Target, an anti-anti-sigma factor from Silvimonas: MQAILELAQPVAHIRLAGHFTWEGQRSFRQVTQDMLGHADIEAIHFDLARVESMDSTALGMLLLLHERAPGRAIVLHGLRADIREMVDIANTGGIFELR

Starting design, a 75-residue minibinder: MEEFERRREEREERRERREELLERAKEIVKRLREAFRKFEREEARNGGDDEMYDDFFKRARRFNEQFEEVFKKAQ

In silico complex, binder last:
Amino acid sequence: MQAILELAQPVAHIRLAGHFTWEGQRSFRQVTQDMLGHADIEAIHFDLARVESMDSTALGMLLLLHERAPGRAIVLHGLRADIREMVDIANTGGIFELR
Amino acid sequence: MEEFERRREEREERRERREELLERAKEIVKRLREAFRKFEREEARNGGDDEMYDDFFKRARRFNEQFEEVFKKAQ
């Protein structure tokens, strides 16, 4: 999985491409740790339009990011309909904003 | 008349089962979050090596299989 961080503070943009599964956890962790090292991030926007597959481990990684970044909005862009349904199951209390 | 009521009861049972399956899926996600938090603490403490990642991957894979099975049944 490829992961690219682009900062436009107070927004962090993270573009993902390929398979958002456990095999991509190193890339995901590297980019989110890099992002969290910057001050004044209020919202994290994930561009998922080029994500070919996503599983429940990806959901776990996103949920963990929410735990590590309290008070920051997490916005998910470009989800395919089938993936969106899976995310809705995990999205209790509106943790993620889906666009 | 009895057939209509039987079909109605069957639909209601399916809806209740779906709700139960979705609650189980949410619980699996909660446990997966806890496993990730534990892994992050261990990695931060120990620096992470290939054996630690391999062990965690095996556990995470089991949770993923359980969630996918429950999620598919709830469809």

The site is mostly helical. The target offers a nonpolar surface made of Trp22, Leu59, Met61, Leu63, Leu64, Met86 and Ile89, alongside polar residues such as Gln25, Arg29, Asp55, Ser56, Glu67 and Arg68. The binder lays two helices across it. Every structure and binding outcome here comes from computation, and none has been measured. Below, target residues are labeled as such, and all others belong to the binder.

Incorporating arginine in place of Glu43 and tyrosine in place of Gln75 is predicted to leave affinity about the same. On helix 1, Glu43 forms a salt bridge with target Arg29, whereas Arg43 sits near the like charge of target Arg68. At the C-terminus, Tyr75 rests against target Glu85, which the glutamine only grazes. The effects may cancel, or both may be small. The starting design stays.

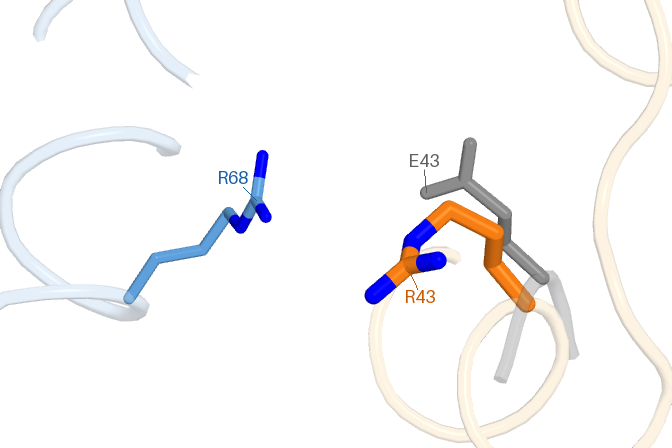
Arginine in place of Glu43 near target Arg68, with the old binder laid onto the new pose, the old side chain gray, the new one orange and the target residue blue. Only one of the repeated predictions is pictured each time, with dashes for its possible hydrogen bonds; the text goes by what most predictions agree on, which may be fewer bonds.

Looking at tyrosine in place of Phe56, the predicted binding verdict is neutral. This helix 2 ring changes partners, from target Trp22 to target Leu64. Trading one nonpolar contact for another seems to gain nothing, and Phe56 is retained.

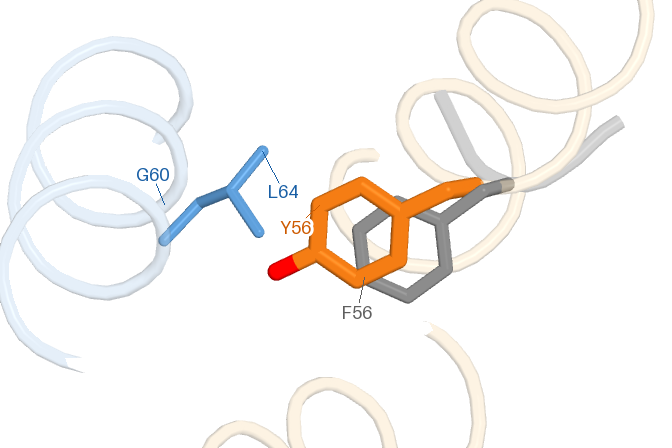
Tyrosine in place of Phe56 with target Gly60 and Leu64, the old binder overlaid on the new pose.

Carrying glutamate in place of Phe39, the binder is expected to bind less well than the best design so far. Phe39, on helix 1, has no consistent target contact at this stage, and the mutant cannot be placed reliably, so contacts do not explain the loss. The ring may support the binder's own fold, and it stays.

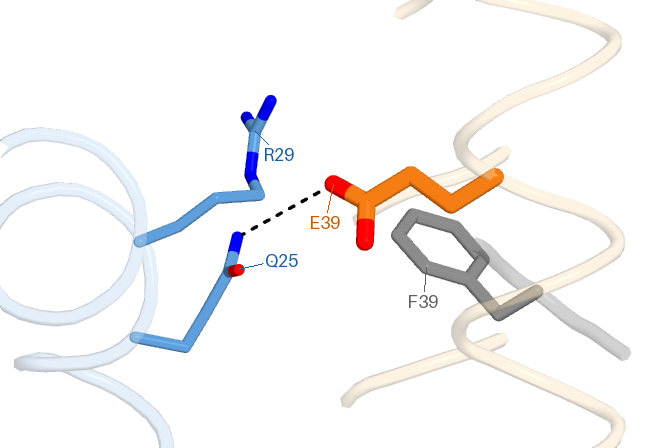
Glutamate in place of Phe39, with target Gln25 and Arg29.

Incorporating tyrosine in place of Phe67 makes little difference to predicted affinity. Phe67 reaches from helix 2 to target Ser56, Leu59 and Met86. Tyrosine preserves the aromatic ring, which could explain the tolerance, but its pose is too uncertain to show whether those contacts survive. It is not adopted.

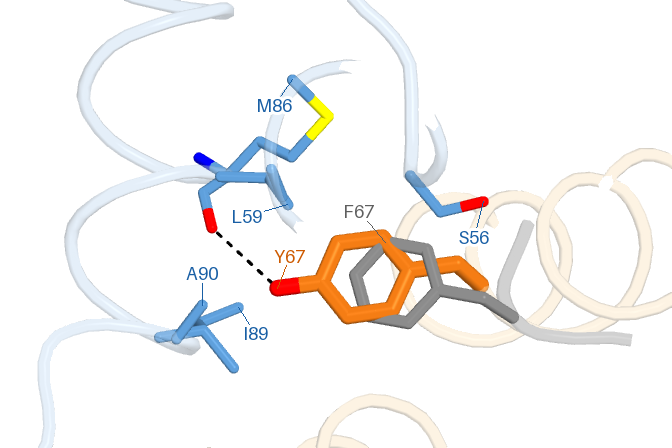
Tyrosine in place of Phe67, with target Ser56, Leu59, Met86, Ile89 and Ala90.

With lysine in place of Phe67, the computed verdict is unfavorable. Again there is no dependable pose. Taken with the tyrosine result, this suggests that the largely nonpolar patch accepts a ring more readily than a charged amine, which is costly to remove from water. Phe67 remains.

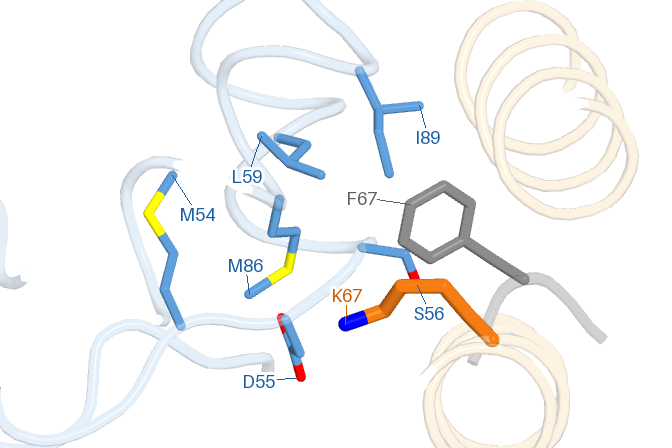
Lysine in place of Phe67, with target residues including Ser56, Leu59 and Met86.

Carrying lysine in place of Phe57, the binder is improved in predicted binding. The phenylalanine on helix 2 lies against target Trp22. Lysine keeps that contact and adds a salt bridge to target Glu23, while Phe36 picks up target Thr57. Lysine plausibly suits this spot because its hydrocarbon stem can cover the indole while its charged tip reaches the neighboring acid. This mutant becomes the best design so far.

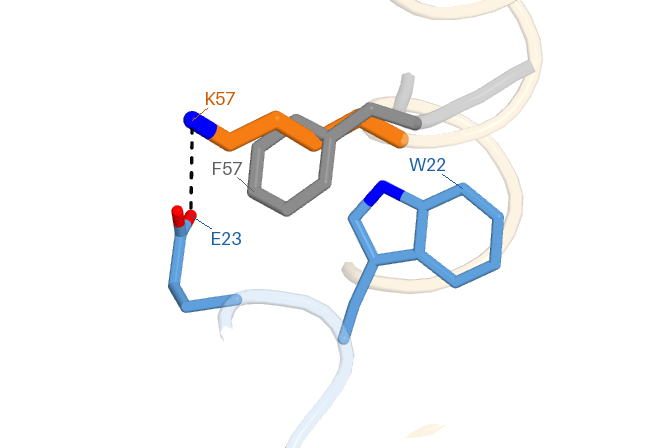
Lysine in place of Phe57, with target Trp22 and Glu23.

Incorporating isoleucine in place of Lys57 is expected to reduce affinity. Isoleucine still touches target Trp22 but cannot pair with target Glu23. Although Tyr53 gains target Gln25, Phe39 and Phe56 both lose the contact they now have with target Trp22, and Phe67 loses target Leu59. Two hydrophobic residues have fared worse than lysine here, which suggests that covering the indole is only part of the job. Lys57 is kept.

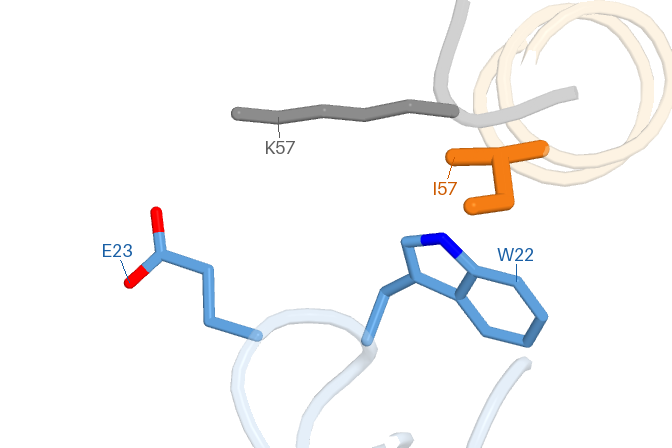
Isoleucine in place of Lys57, with target Trp22 and Glu23.

Looking at tryptophan in place of Glu40, the predicted verdict is strongly favorable. The glutamate on helix 1 touches target Leu64 and forms a salt bridge with target Arg68. Tryptophan gives up that bridge but nestles among target Phe28, Arg29, Met61 and Leu64, with a hydrogen bond to target Gln25 and a backbone hydrogen bond with target Arg29. The likely reason for the gain is that the indole fills a mostly nonpolar hollow while still offering a polar NH.

Packing shifts elsewhere too. Val29 exchanges target Ala90 for target Leu59 and Leu63, Lys26 gains target Ile89, and Phe36 leaves target Gly60. Trp40 joins Lys57 in the best design so far.

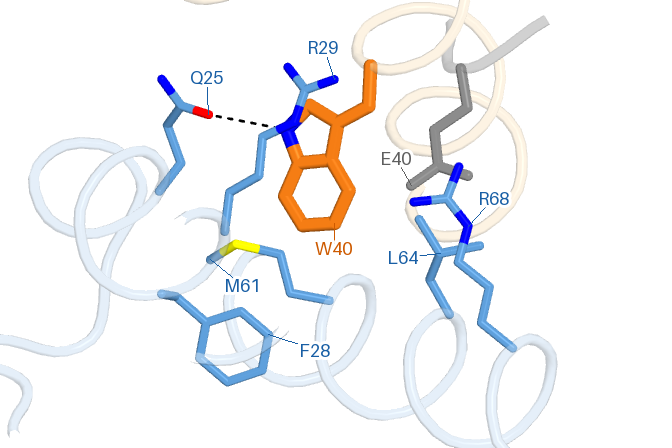
Tryptophan in place of Glu40, with target Gln25, Phe28, Arg29, Met61, Leu64 and Arg68.

Carrying asparagine in place of Gln75, the binder is essentially unchanged in modelled binding. The terminal glutamine only brushes target Glu85, and the shorter amide finds no lasting partner. There is apparently little to lose here, and Gln75 stays.

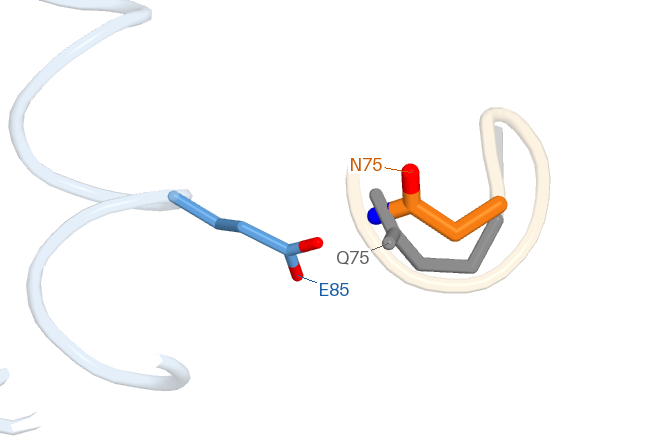
Asparagine in place of Gln75, with target Glu85.

Incorporating tryptophan in place of Phe39 is predicted to reduce affinity sharply. In the best design so far, Phe39 sits against target Trp22. The larger indole loses this contact and merely skims target Arg29 and Leu64. With glutamate also unfavorable, the position seems to need something close to phenylalanine in both shape and chemistry. The replacement is dropped.

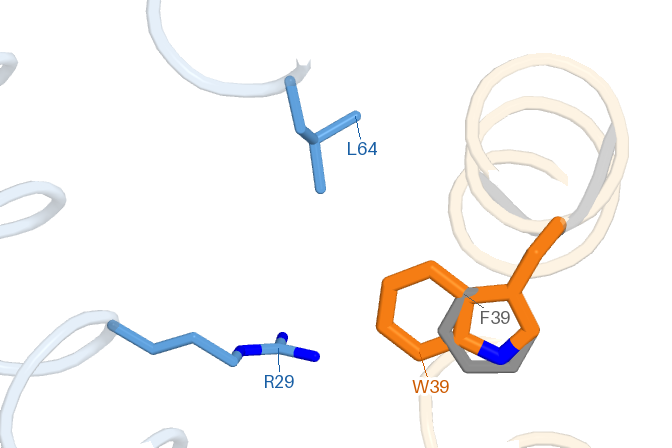
Tryptophan in place of Phe39 with target Arg29 and Leu64, the old binder overlaid on the new pose.

For aspartate in place of Asn64, the computed verdict is strongly unfavorable. Asn64, on helix 2, lies against target Asp55 and hydrogen bonds to both the side chain and the backbone of target Ser56. Aspartate keeps those bonds but puts a negative charge beside target Asp55. Helix 1 contacts also rearrange, with Leu22 and Lys26 both leaving target Ile89. Since the two side chains are nearly the same size, charge repulsion is the most likely cause. Asn64 is retained.

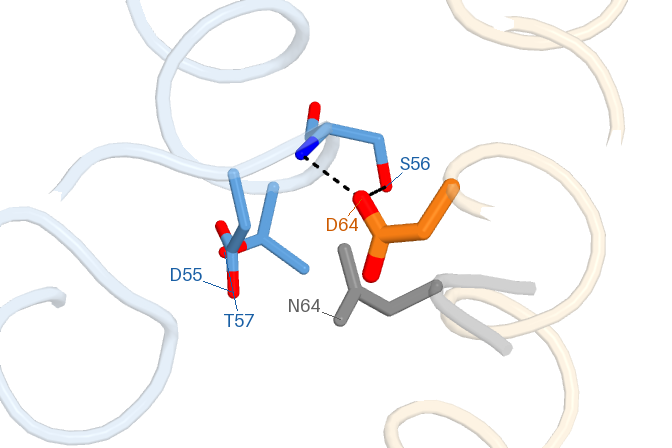
Aspartate in place of Asn64, with target Asp55, Ser56 and Thr57.

Carrying phenylalanine in place of Glu43, the binder is greatly impaired in predicted binding. The ring still touches target Arg29, but the salt bridge is gone. Val29 also loses target Leu59 and Leu63, and Leu32 loses target Thr57, while Tyr53 gains target Gln25. The earlier Arg43 mutant lacks the bridge too and holds level, so the trouble may lie more in placing a rigid hydrophobe at a polar spot and disturbing helix 1 packing. Glu43 stays.

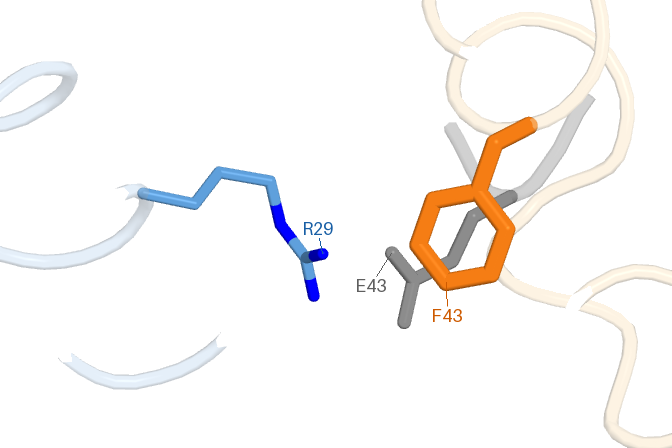
Phenylalanine in place of Glu43, with target Arg29.

Incorporating asparagine in place of Tyr53 is not expected to alter affinity appreciably. The helix 2 tyrosine leans on target Trp22, while asparagine makes only glancing contact with target Trp22 and Arg26. Other binder side chains around that indole may make this ring dispensable. The replacement is not carried forward.

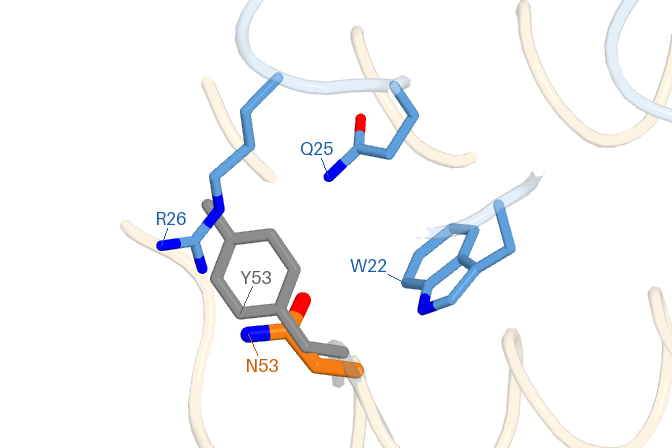
Asparagine in place of Tyr53, with target Trp22, Gln25 and Arg26.

Looking at glutamine in place of Leu22 together with asparagine in place of Phe71, the predicted verdict is favorable. On helix 1, Gln22 keeps the leucine's contact with target Ile89. On helix 2, Phe71 spans target Glu85, Met86 and Ile89, of which Asn71 retains only the methionine. Elsewhere, Ala25 gains target Ala90, Lys26 moves from target Ile89 to target Thr92, Tyr53 hydrogen bonds to target Arg26, and Arg33 loses target Gly60.

Less bulk may let this end of the binder settle differently, but neither replacement is tested alone, so neither can take the credit. Both enter the best design so far.

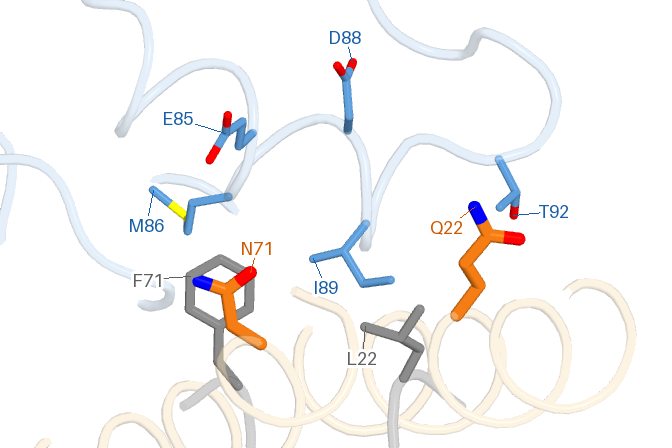
Glutamine in place of Leu22 and asparagine in place of Phe71, with target Glu85, Met86, Asp88, Ile89 and Thr92.

Carrying aspartate in place of Ala44, the binder is predicted to bind about as well as the best design so far. The helix 1 alanine hardly reaches target Arg29, whereas aspartate forms a salt bridge with it. That arginine already pairs with Glu43 in the parent design, and another ion pair may only just repay the cost of shedding water. Ala44 remains.

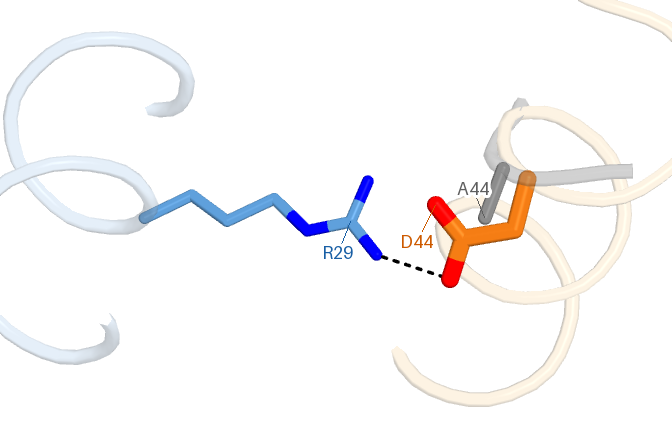
Aspartate in place of Ala44, with target Arg29.

Incorporating glutamine in place of Glu43 and asparagine in place of Gln75 leaves computed affinity about level. Salt bridges to target Arg26 and Arg29 give way to a hydrogen bond with the latter, and Asn75 only grazes target Glu85 and Ile89. Tyr53 switches its hydrogen bond from target Arg26 to target Trp22, Ala60 meets that same indole, and Phe39 gains target Gln25. A flexible polar residue thus seems sufficient at position 43. Neither replacement is kept.

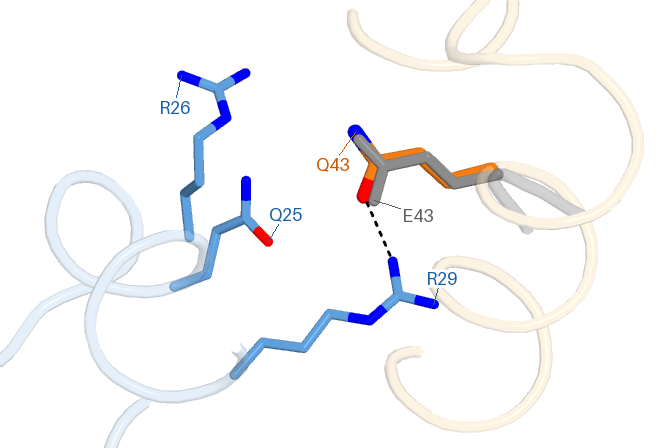
Glutamine in place of Glu43, with target Gln25, Arg26 and Arg29.

With isoleucine in place of Gln22 and glutamate in place of Trp40, the predicted verdict is strongly unfavorable. Ile22 loses contact with target Ile89, and nearby Ala25 leaves target Ile89 and Ala90. Glu40 forms salt bridges with target Arg29 and Arg68 and still touches target Leu64, but gives up target Gln25, Phe28 and Met61. The earlier single replacement at position 40 suggests that removing the indole explains much of the drop, though Ile22 may contribute. Both are discarded.

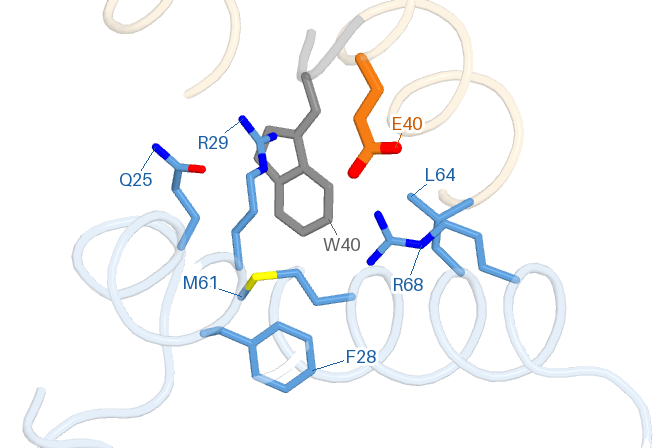
Glutamate in place of Trp40, with target Gln25, Phe28, Arg29, Met61, Leu64 and Arg68.

The best design overall carries Gln22, Trp40, Lys57 and Asn71. It is predicted to bind far better than the starting design, and its interface is modelled with confidence.

Final sequence: MEEFERRREEREERRERREELQERAKEIVKRLREAFRKFWREEARNGGDDEMYDDFKKRARRFNEQFEEVNKKAQ

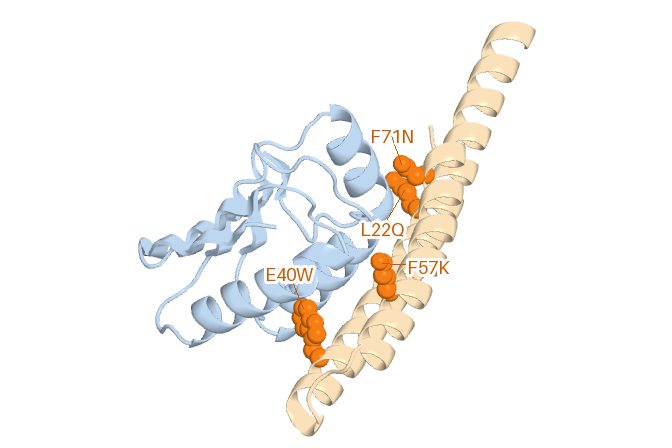
The whole final complex, with the target pale blue, the binder pale orange and the side chains that differ from the start as orange spheres.

For this target, the predictions favor an aromatic core on helix 1, with tryptophan at position 40 among target Phe28, Met61 and Leu64, and phenylalanine at 39 against target Trp22. Val29, Leu32 and Phe36 extend that packing, and Arg33 and Arg37 pair with target Glu67, although no mutant tests these positions. On helix 2, the predictions favor a neutral amide at 64 for target Asp55 and Ser56, and an aromatic ring at 67 over target Leu59 and Met86. Lysine is preferred at 57 beside target Trp22, though its bridge to target Glu23 is absent from the final model. Toward the edges, polar side chains fare well: a flexible one at 43, and glutamine at 22 paired with asparagine at 71.

The predictions argue against an acid at 40 or 64, glutamate or tryptophan at 39, lysine at 67, phenylalanine at 43 and a purely hydrophobic residue at 57. An extra salt bridge from position 44 and the replacements tried at the C-terminus bring no computed gain.